Biochemist: The target is the DNA primase/nucleoside triphosphatase C-terminal domain-containing protein from Pseudoflavonifractor.

Target sequence: MERGLEEPEAVRTAVDEYQRSSDRIAEFVGEVLEQDTAGEERLMYFYGLYKDWGLENGQKPYGSRAFAQGLERLGIHSVRGRPRNGGSPTTLVRGYRATWAG

Starting minibinder sequence: SNENLSIETLDEIIKILNKVLDKIPPGEEDPDKIVEILKEEAKDSSKELDKFFKKVIDAIYKGEDDPILVLEFRLFSAEKRKALLA

Every structure and binding outcome here is predicted, not measured.

The first round changes binder glutamate 72 to arginine and phenylalanine 73 to methionine. Does that make a better or a worse binder?

Structural biologist: Both sit in helix 4. Glu72 lies against target Thr90 and Thr91, hydrogen bonding to the latter's side chain and backbone, while Phe73 touches target Met44. The prediction is a far worse binder. It has no reliable placement on the target, so the starting design remains the current lead. Losing glutamate's hydrogen bond acceptors may be responsible, but the two mutations aren't separated here.

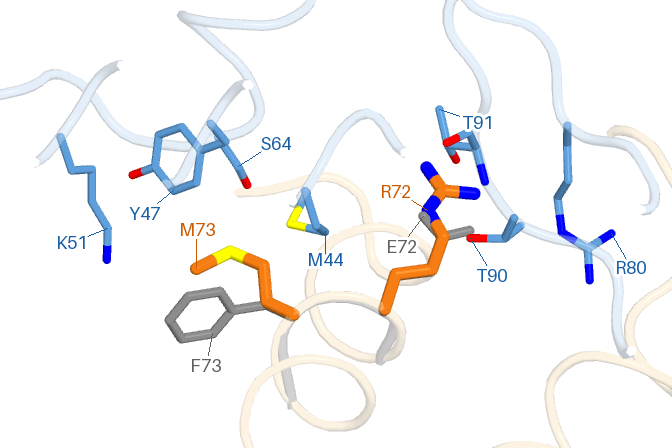
Glutamate 72 to arginine and phenylalanine 73 to methionine, overlaid on the earlier pose, with old side chains gray, new ones orange and target residues, including Met44, Thr90 and Thr91, blue. The close-ups each come from a single predicted structure, whose polar contacts are dashed; the discussion ignores those that don't recur across predictions.

Biochemist: How does binder phenylalanine 76 to tyrosine affect affinity?

Structural biologist: Phe76, also in helix 4, rests on target Met44. There is no discernible effect on predicted affinity. Tyrosine keeps that contact and reaches target Tyr45, which apparently adds little here, so the mutation is set aside.

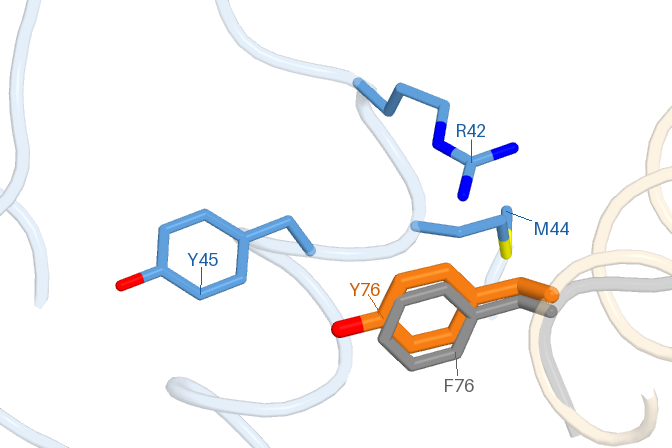
Phenylalanine 76 to tyrosine, beside target Arg42, Met44 and Tyr45.

Biochemist: Is binding preserved with binder glutamate 72 to glutamine?

Structural biologist: This alters only the residue facing target Thr90 and Thr91. No, predicted binding is greatly reduced, and no dependable bound arrangement emerges. Glutamine has similar reach but is neutral and swaps an acceptor oxygen for a donor group, which suggests that the carboxylate itself matters.

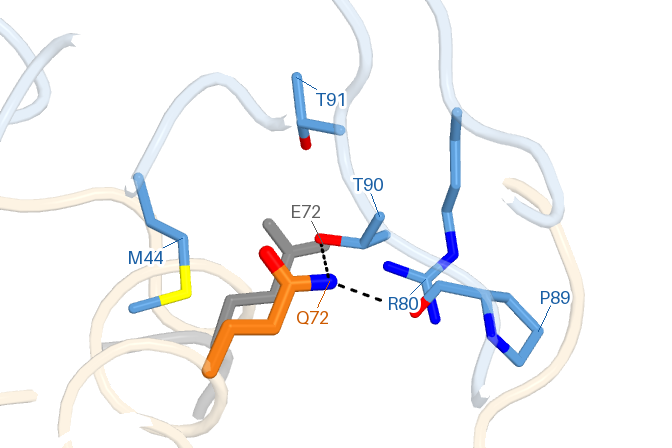
Glutamate 72 to glutamine, near target Arg80, Thr90 and Thr91.

Biochemist: Is binding better after changing binder leucine 21 to glutamine and isoleucine 68 to leucine, or not?

Structural biologist: Both meet target Arg80, Leu21 from helix 1 through a backbone hydrogen bond and Ile68 from helix 4 through packing. Predicted binding is essentially unchanged. Both contacts survive, Gln21 adds a hydrogen bond to Arg80, and binder Glu72 gains a salt bridge to it. Binder Leu69 loses contact with target Thr91, perhaps offsetting those gains. Neither mutation is kept.

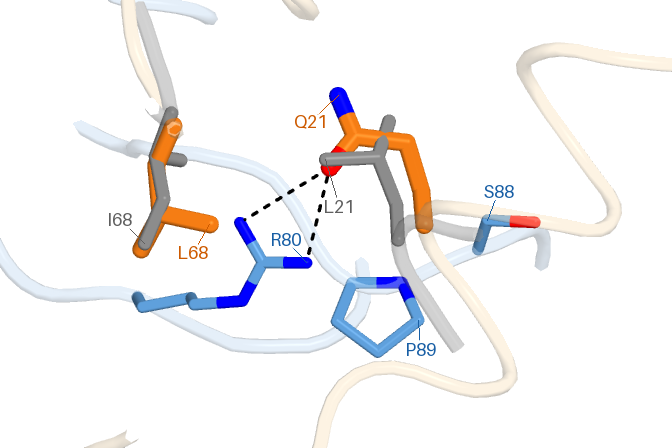
Leucine 21 to glutamine and isoleucine 68 to leucine, with target Arg80, Ser88 and Pro89.

Biochemist: Does glutamate 72 to aspartate make the binder better or worse?

Structural biologist: Glu72 supplies those hydrogen bonds to target Thr91. The binder is predicted to be far worse, with no trustworthy pose. Aspartate keeps the charge but is one methylene shorter, so reach probably matters too. Glutamate stays.

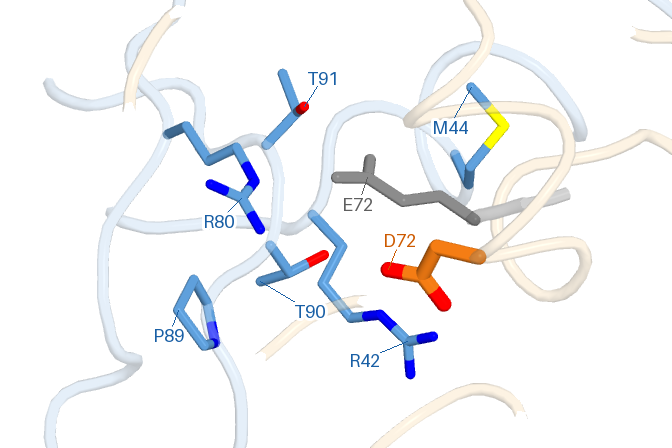
Glutamate 72 to aspartate, overlaid on the earlier pose near target Arg80, Thr90 and Thr91.

Biochemist: What does binder glutamate 64 to tryptophan do to affinity?

Structural biologist: Glu64 sits in a loop and only grazes target Arg65. Computed affinity shows no clear change. Tryptophan also makes just a glancing contact, so its large ring seems to find little to cover. Elsewhere, binder Asp66 gains a salt bridge to Arg65, and binder Leu69 leaves target Thr91. The current lead stands.

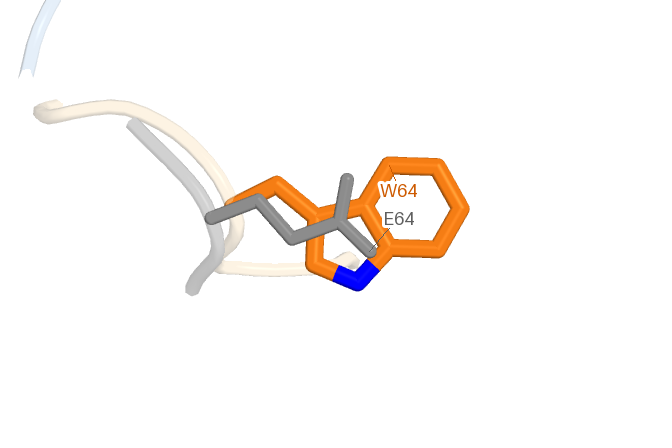
Glutamate 64 to tryptophan, with no target residue close enough to draw.

Biochemist: Does binding hold up with binder proline 67 to asparagine?

Structural biologist: Pro67, at the start of helix 4, has no consistent target contact. Yes, predicted binding is essentially preserved, although the binder shifts. Asn67 hydrogen bonds to target Arg65, binder Asp66 makes a backbone hydrogen bond to target Ser64, and binder Glu72 pairs with target Arg80. Binder Leu21 trades its backbone bond to Arg80 for packing, while binder Asn18 and Asp22 lose their links to target Ser88 and Arg82, respectively. It looks like an even exchange, and proline is retained.

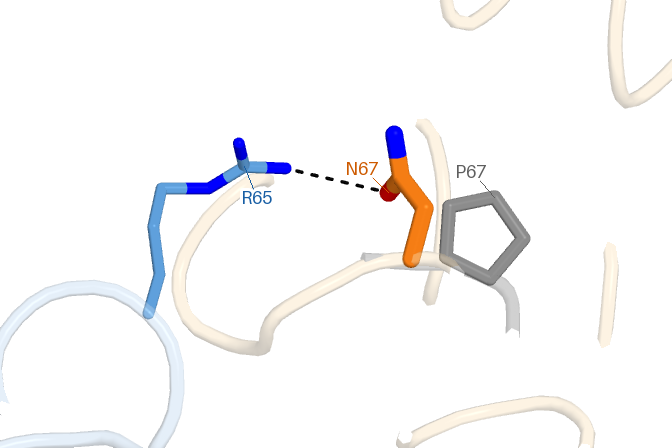
Proline 67 to asparagine, beside target Arg65.

Biochemist: Is binding better after binder glutamate 79 to histidine, or not?

Structural biologist: Glu79, in helix 4, forms a salt bridge with target Arg42. Predicted binding is worse, and the variant's placement is uncertain. A mostly neutral histidine probably cannot replace that charge pairing, so Glu79 stays.

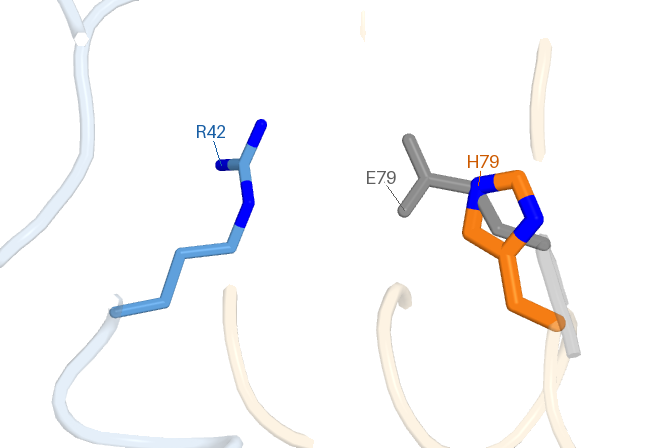
Glutamate 79 to histidine, beside target Arg42.

Biochemist: Would aspartate 22 to glutamate leave the binder better or worse?

Structural biologist: Asp22, in helix 1, makes a salt bridge with target Arg82. The prediction is a far better binder, and it becomes the current lead. Glu22 makes the same bridge, so the contacts alone don't explain the gain. Its extra methylene might let the charges meet with less strain.

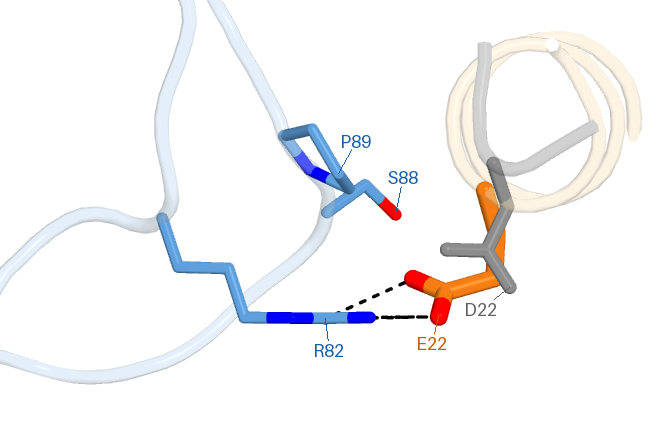
Aspartate 22 to glutamate, with target Arg82, Ser88 and Pro89.

Biochemist: This round changes binder leucine 5 to tyrosine and leucine 69 to tyrosine. What is the effect on affinity?

Structural biologist: Leu5 is in a loop with no lasting target contact, and Leu69, in helix 4, touches only target Met44 in the current lead. Predicted affinity increases, and both mutations are carried forward. Tyr5 still has no regular partner, whereas Tyr69 nestles among target Leu43, Met44, Ser64, Arg65, Ala68 and Thr91. New hydrogen bonds join binder Asp65 to the backbone of target Ser64, and binder Glu72 to target Thr90. The larger ring at 69 plausibly fills space that leucine leaves open, though neither mutation is tested alone.

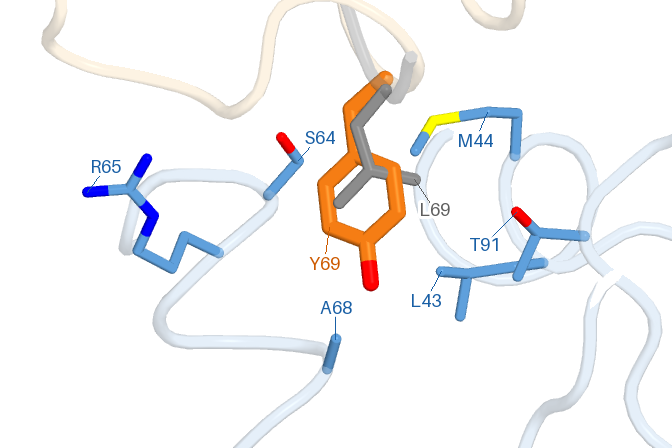
Leucine 69 to tyrosine, among target Leu43, Met44, Ser64, Arg65, Ala68 and Thr91.

Biochemist: Is binding preserved with binder tyrosine 61 to lysine?

Structural biologist: Tyr61, in helix 3, doesn't steadily engage the target. Yes, modelled binding is essentially preserved. Lysine doesn't engage it either, which probably explains the tolerance, although the salt bridge between binder Asp66 and target Arg65 disappears. The current lead keeps tyrosine.

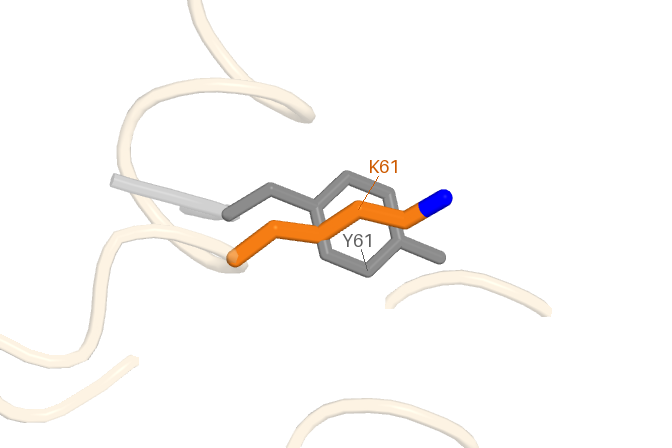
Tyrosine 61 to lysine, with no target residue near enough to show.

Biochemist: On the current lead, is binding better after phenylalanine 76 to tyrosine, or not?

Structural biologist: Binder Phe76 now rests against both target Met44 and Tyr45. Predicted binding is better, yes, and the mutation is kept. Tyr76 holds both contacts and extends to target Gly48, where the lack of a side chain may leave room for the hydroxyl. The same mutation is neutral in the starting design, where it doesn't reach Gly48, so the intervening changes may have seated helix 4 more favorably for it.

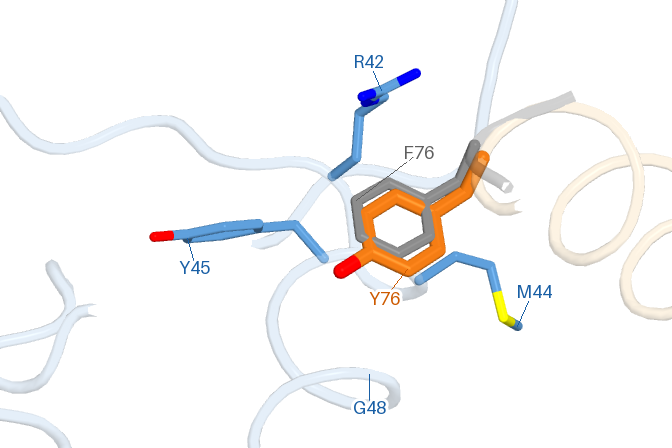
Phenylalanine 76 to tyrosine, with target Arg42, Met44, Tyr45 and Gly48.

Biochemist: Does tyrosine 69 to aspartate make the binder better or worse?

Structural biologist: Tyr69 occupies the patch formed by target Leu43, Met44, Ser64, Arg65, Ala68 and Thr91. The binder is expected to be far worse, and no convincing complex emerges. Aspartate probably gives up the ring's packing while putting a charge against partly nonpolar surface. Tyrosine stays.

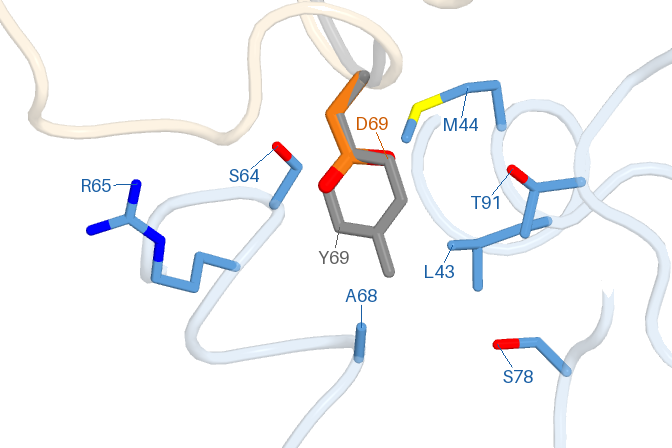
Tyrosine 69 to aspartate, overlaid on the earlier pose near target Leu43, Met44, Arg65 and Ala68.

Biochemist: How does affinity respond to binder glutamate 64 to aspartate together with tyrosine 69 to tryptophan?

Structural biologist: Glu64 just brushes target Arg65, and Tyr69 covers that same patch. Predicted affinity decreases, so neither is kept. Asp64 remains peripheral, while Trp69 touches all of tyrosine's partners and adds a hydrogen bond to target Thr91. However, target Arg65 loses both its backbone hydrogen bond with binder Asp65 and its salt bridge with binder Asp66. Either the bulkier ring or the altered loop residue could be disturbing that loop.

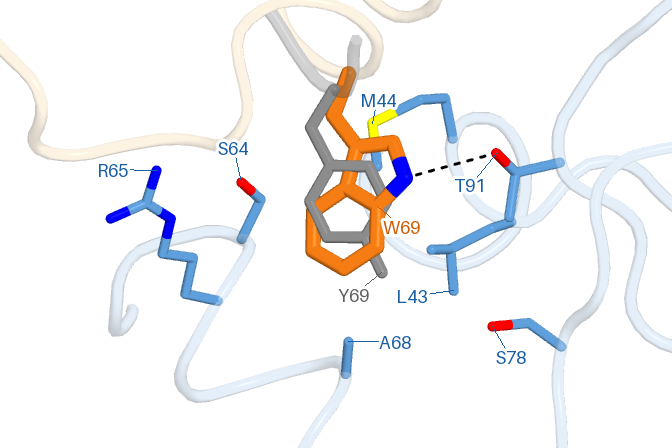
Tyrosine 69 to tryptophan, with target Leu43, Met44, Arg65 and Thr91.

Biochemist: Is binding preserved if the current lead takes glutamate 72 to aspartate?

Structural biologist: Binder Glu72 now touches and hydrogen bonds to both target Thr90 and Thr91, including the Thr91 backbone. No, predicted binding is greatly reduced, and glutamate stays. Asp72 keeps the hydrogen bonds but stops packing against Thr91. Binder Tyr76 leaves target Gly48, and binder Asp66 and Lys80 lose their salt bridges to target Arg65 and Asp52, respectively. The shorter side chain may reach the threonines only at the expense of the fit elsewhere.

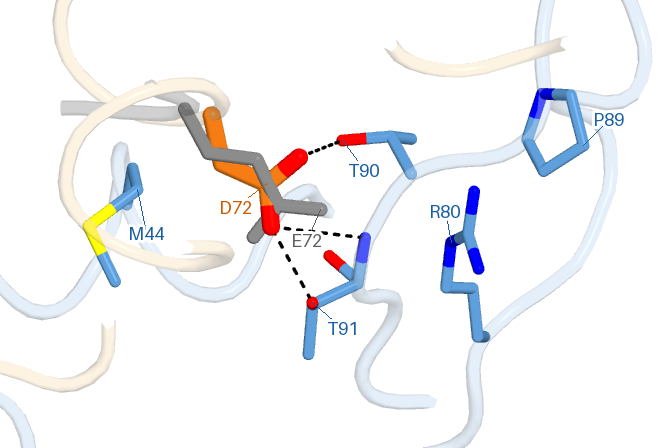
Glutamate 72 to aspartate, beside target Met44, Arg80, Thr90 and Thr91.

Biochemist: Is binding better after binder leucine 38 to isoleucine, or not?

Structural biologist: Leu38, in helix 2, has no persistent target contact. Predicted binding is about the same. Isoleucine has none either, as seems reasonable for a conservative swap outside the interface, and the current lead is unchanged.

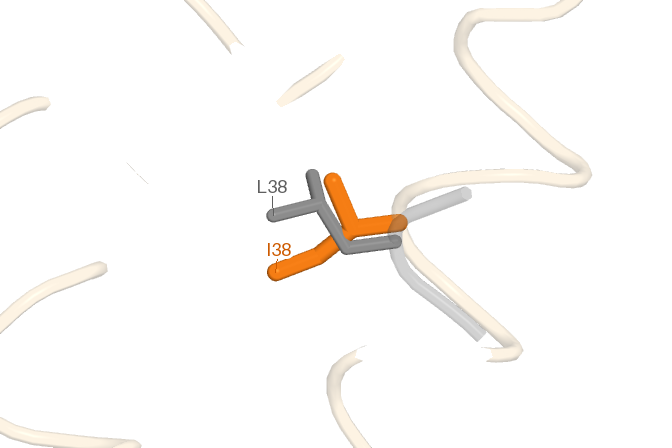
Leucine 38 to isoleucine, with no target residue close enough to appear.

Biochemist: Which design comes out best overall?

Structural biologist: The one carrying leucine 5 to tyrosine, aspartate 22 to glutamate, leucine 69 to tyrosine and phenylalanine 76 to tyrosine. It is predicted to bind far better than the starting design, with a confidently modelled interface.

Its sequence is: SNENYSIETLDEIIKILNKVLEKIPPGEEDPDKIVEILKEEAKDSSKELDKFFKKVIDAIYKGEDDPIYVLEFRLYSAEKRKALLA

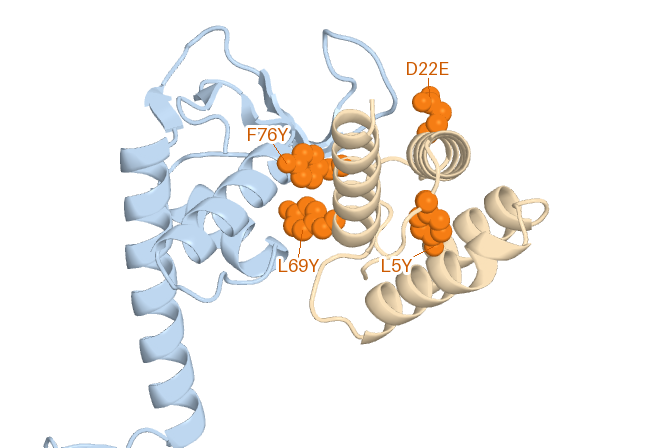
The whole final complex, with the target pale blue, the binder pale orange and side chains that differ from the start as orange spheres.

Biochemist: So what does this target want from a binder?

Structural biologist: The predictions favor an interface centered on binder helix 4. Position 72 needs glutamate, apparently for both charge and reach, against target Thr90 and Thr91. Binder Tyr69, Phe73 and Tyr76 set aromatic rings around target Met44, with the benefit of Tyr76 depending on the rest of the design. Further along, binder Glu79 and Lys80 pair with target Arg42 and Asp52.

Around that helix, they favor acidic side chains facing target arginines: glutamate over aspartate at binder position 22 for Arg82, and the binder's Asp65 and Asp66 loop for Ser64 and Arg65. Binder Leu21, Ile24 and Ile68 meet target Arg80, and binder Asn18 holds target Ser88.

They argue against shortening or neutralizing binder Glu72, putting histidine at 79 or placing aspartate at 69. Arginine at 72 and tryptophan at 69 are also suspect, though each appears only alongside another mutation. The changes tried at binder positions 38, 61, 64 and 67 bring no predicted gain, and an added contact seems to offer little when it costs others.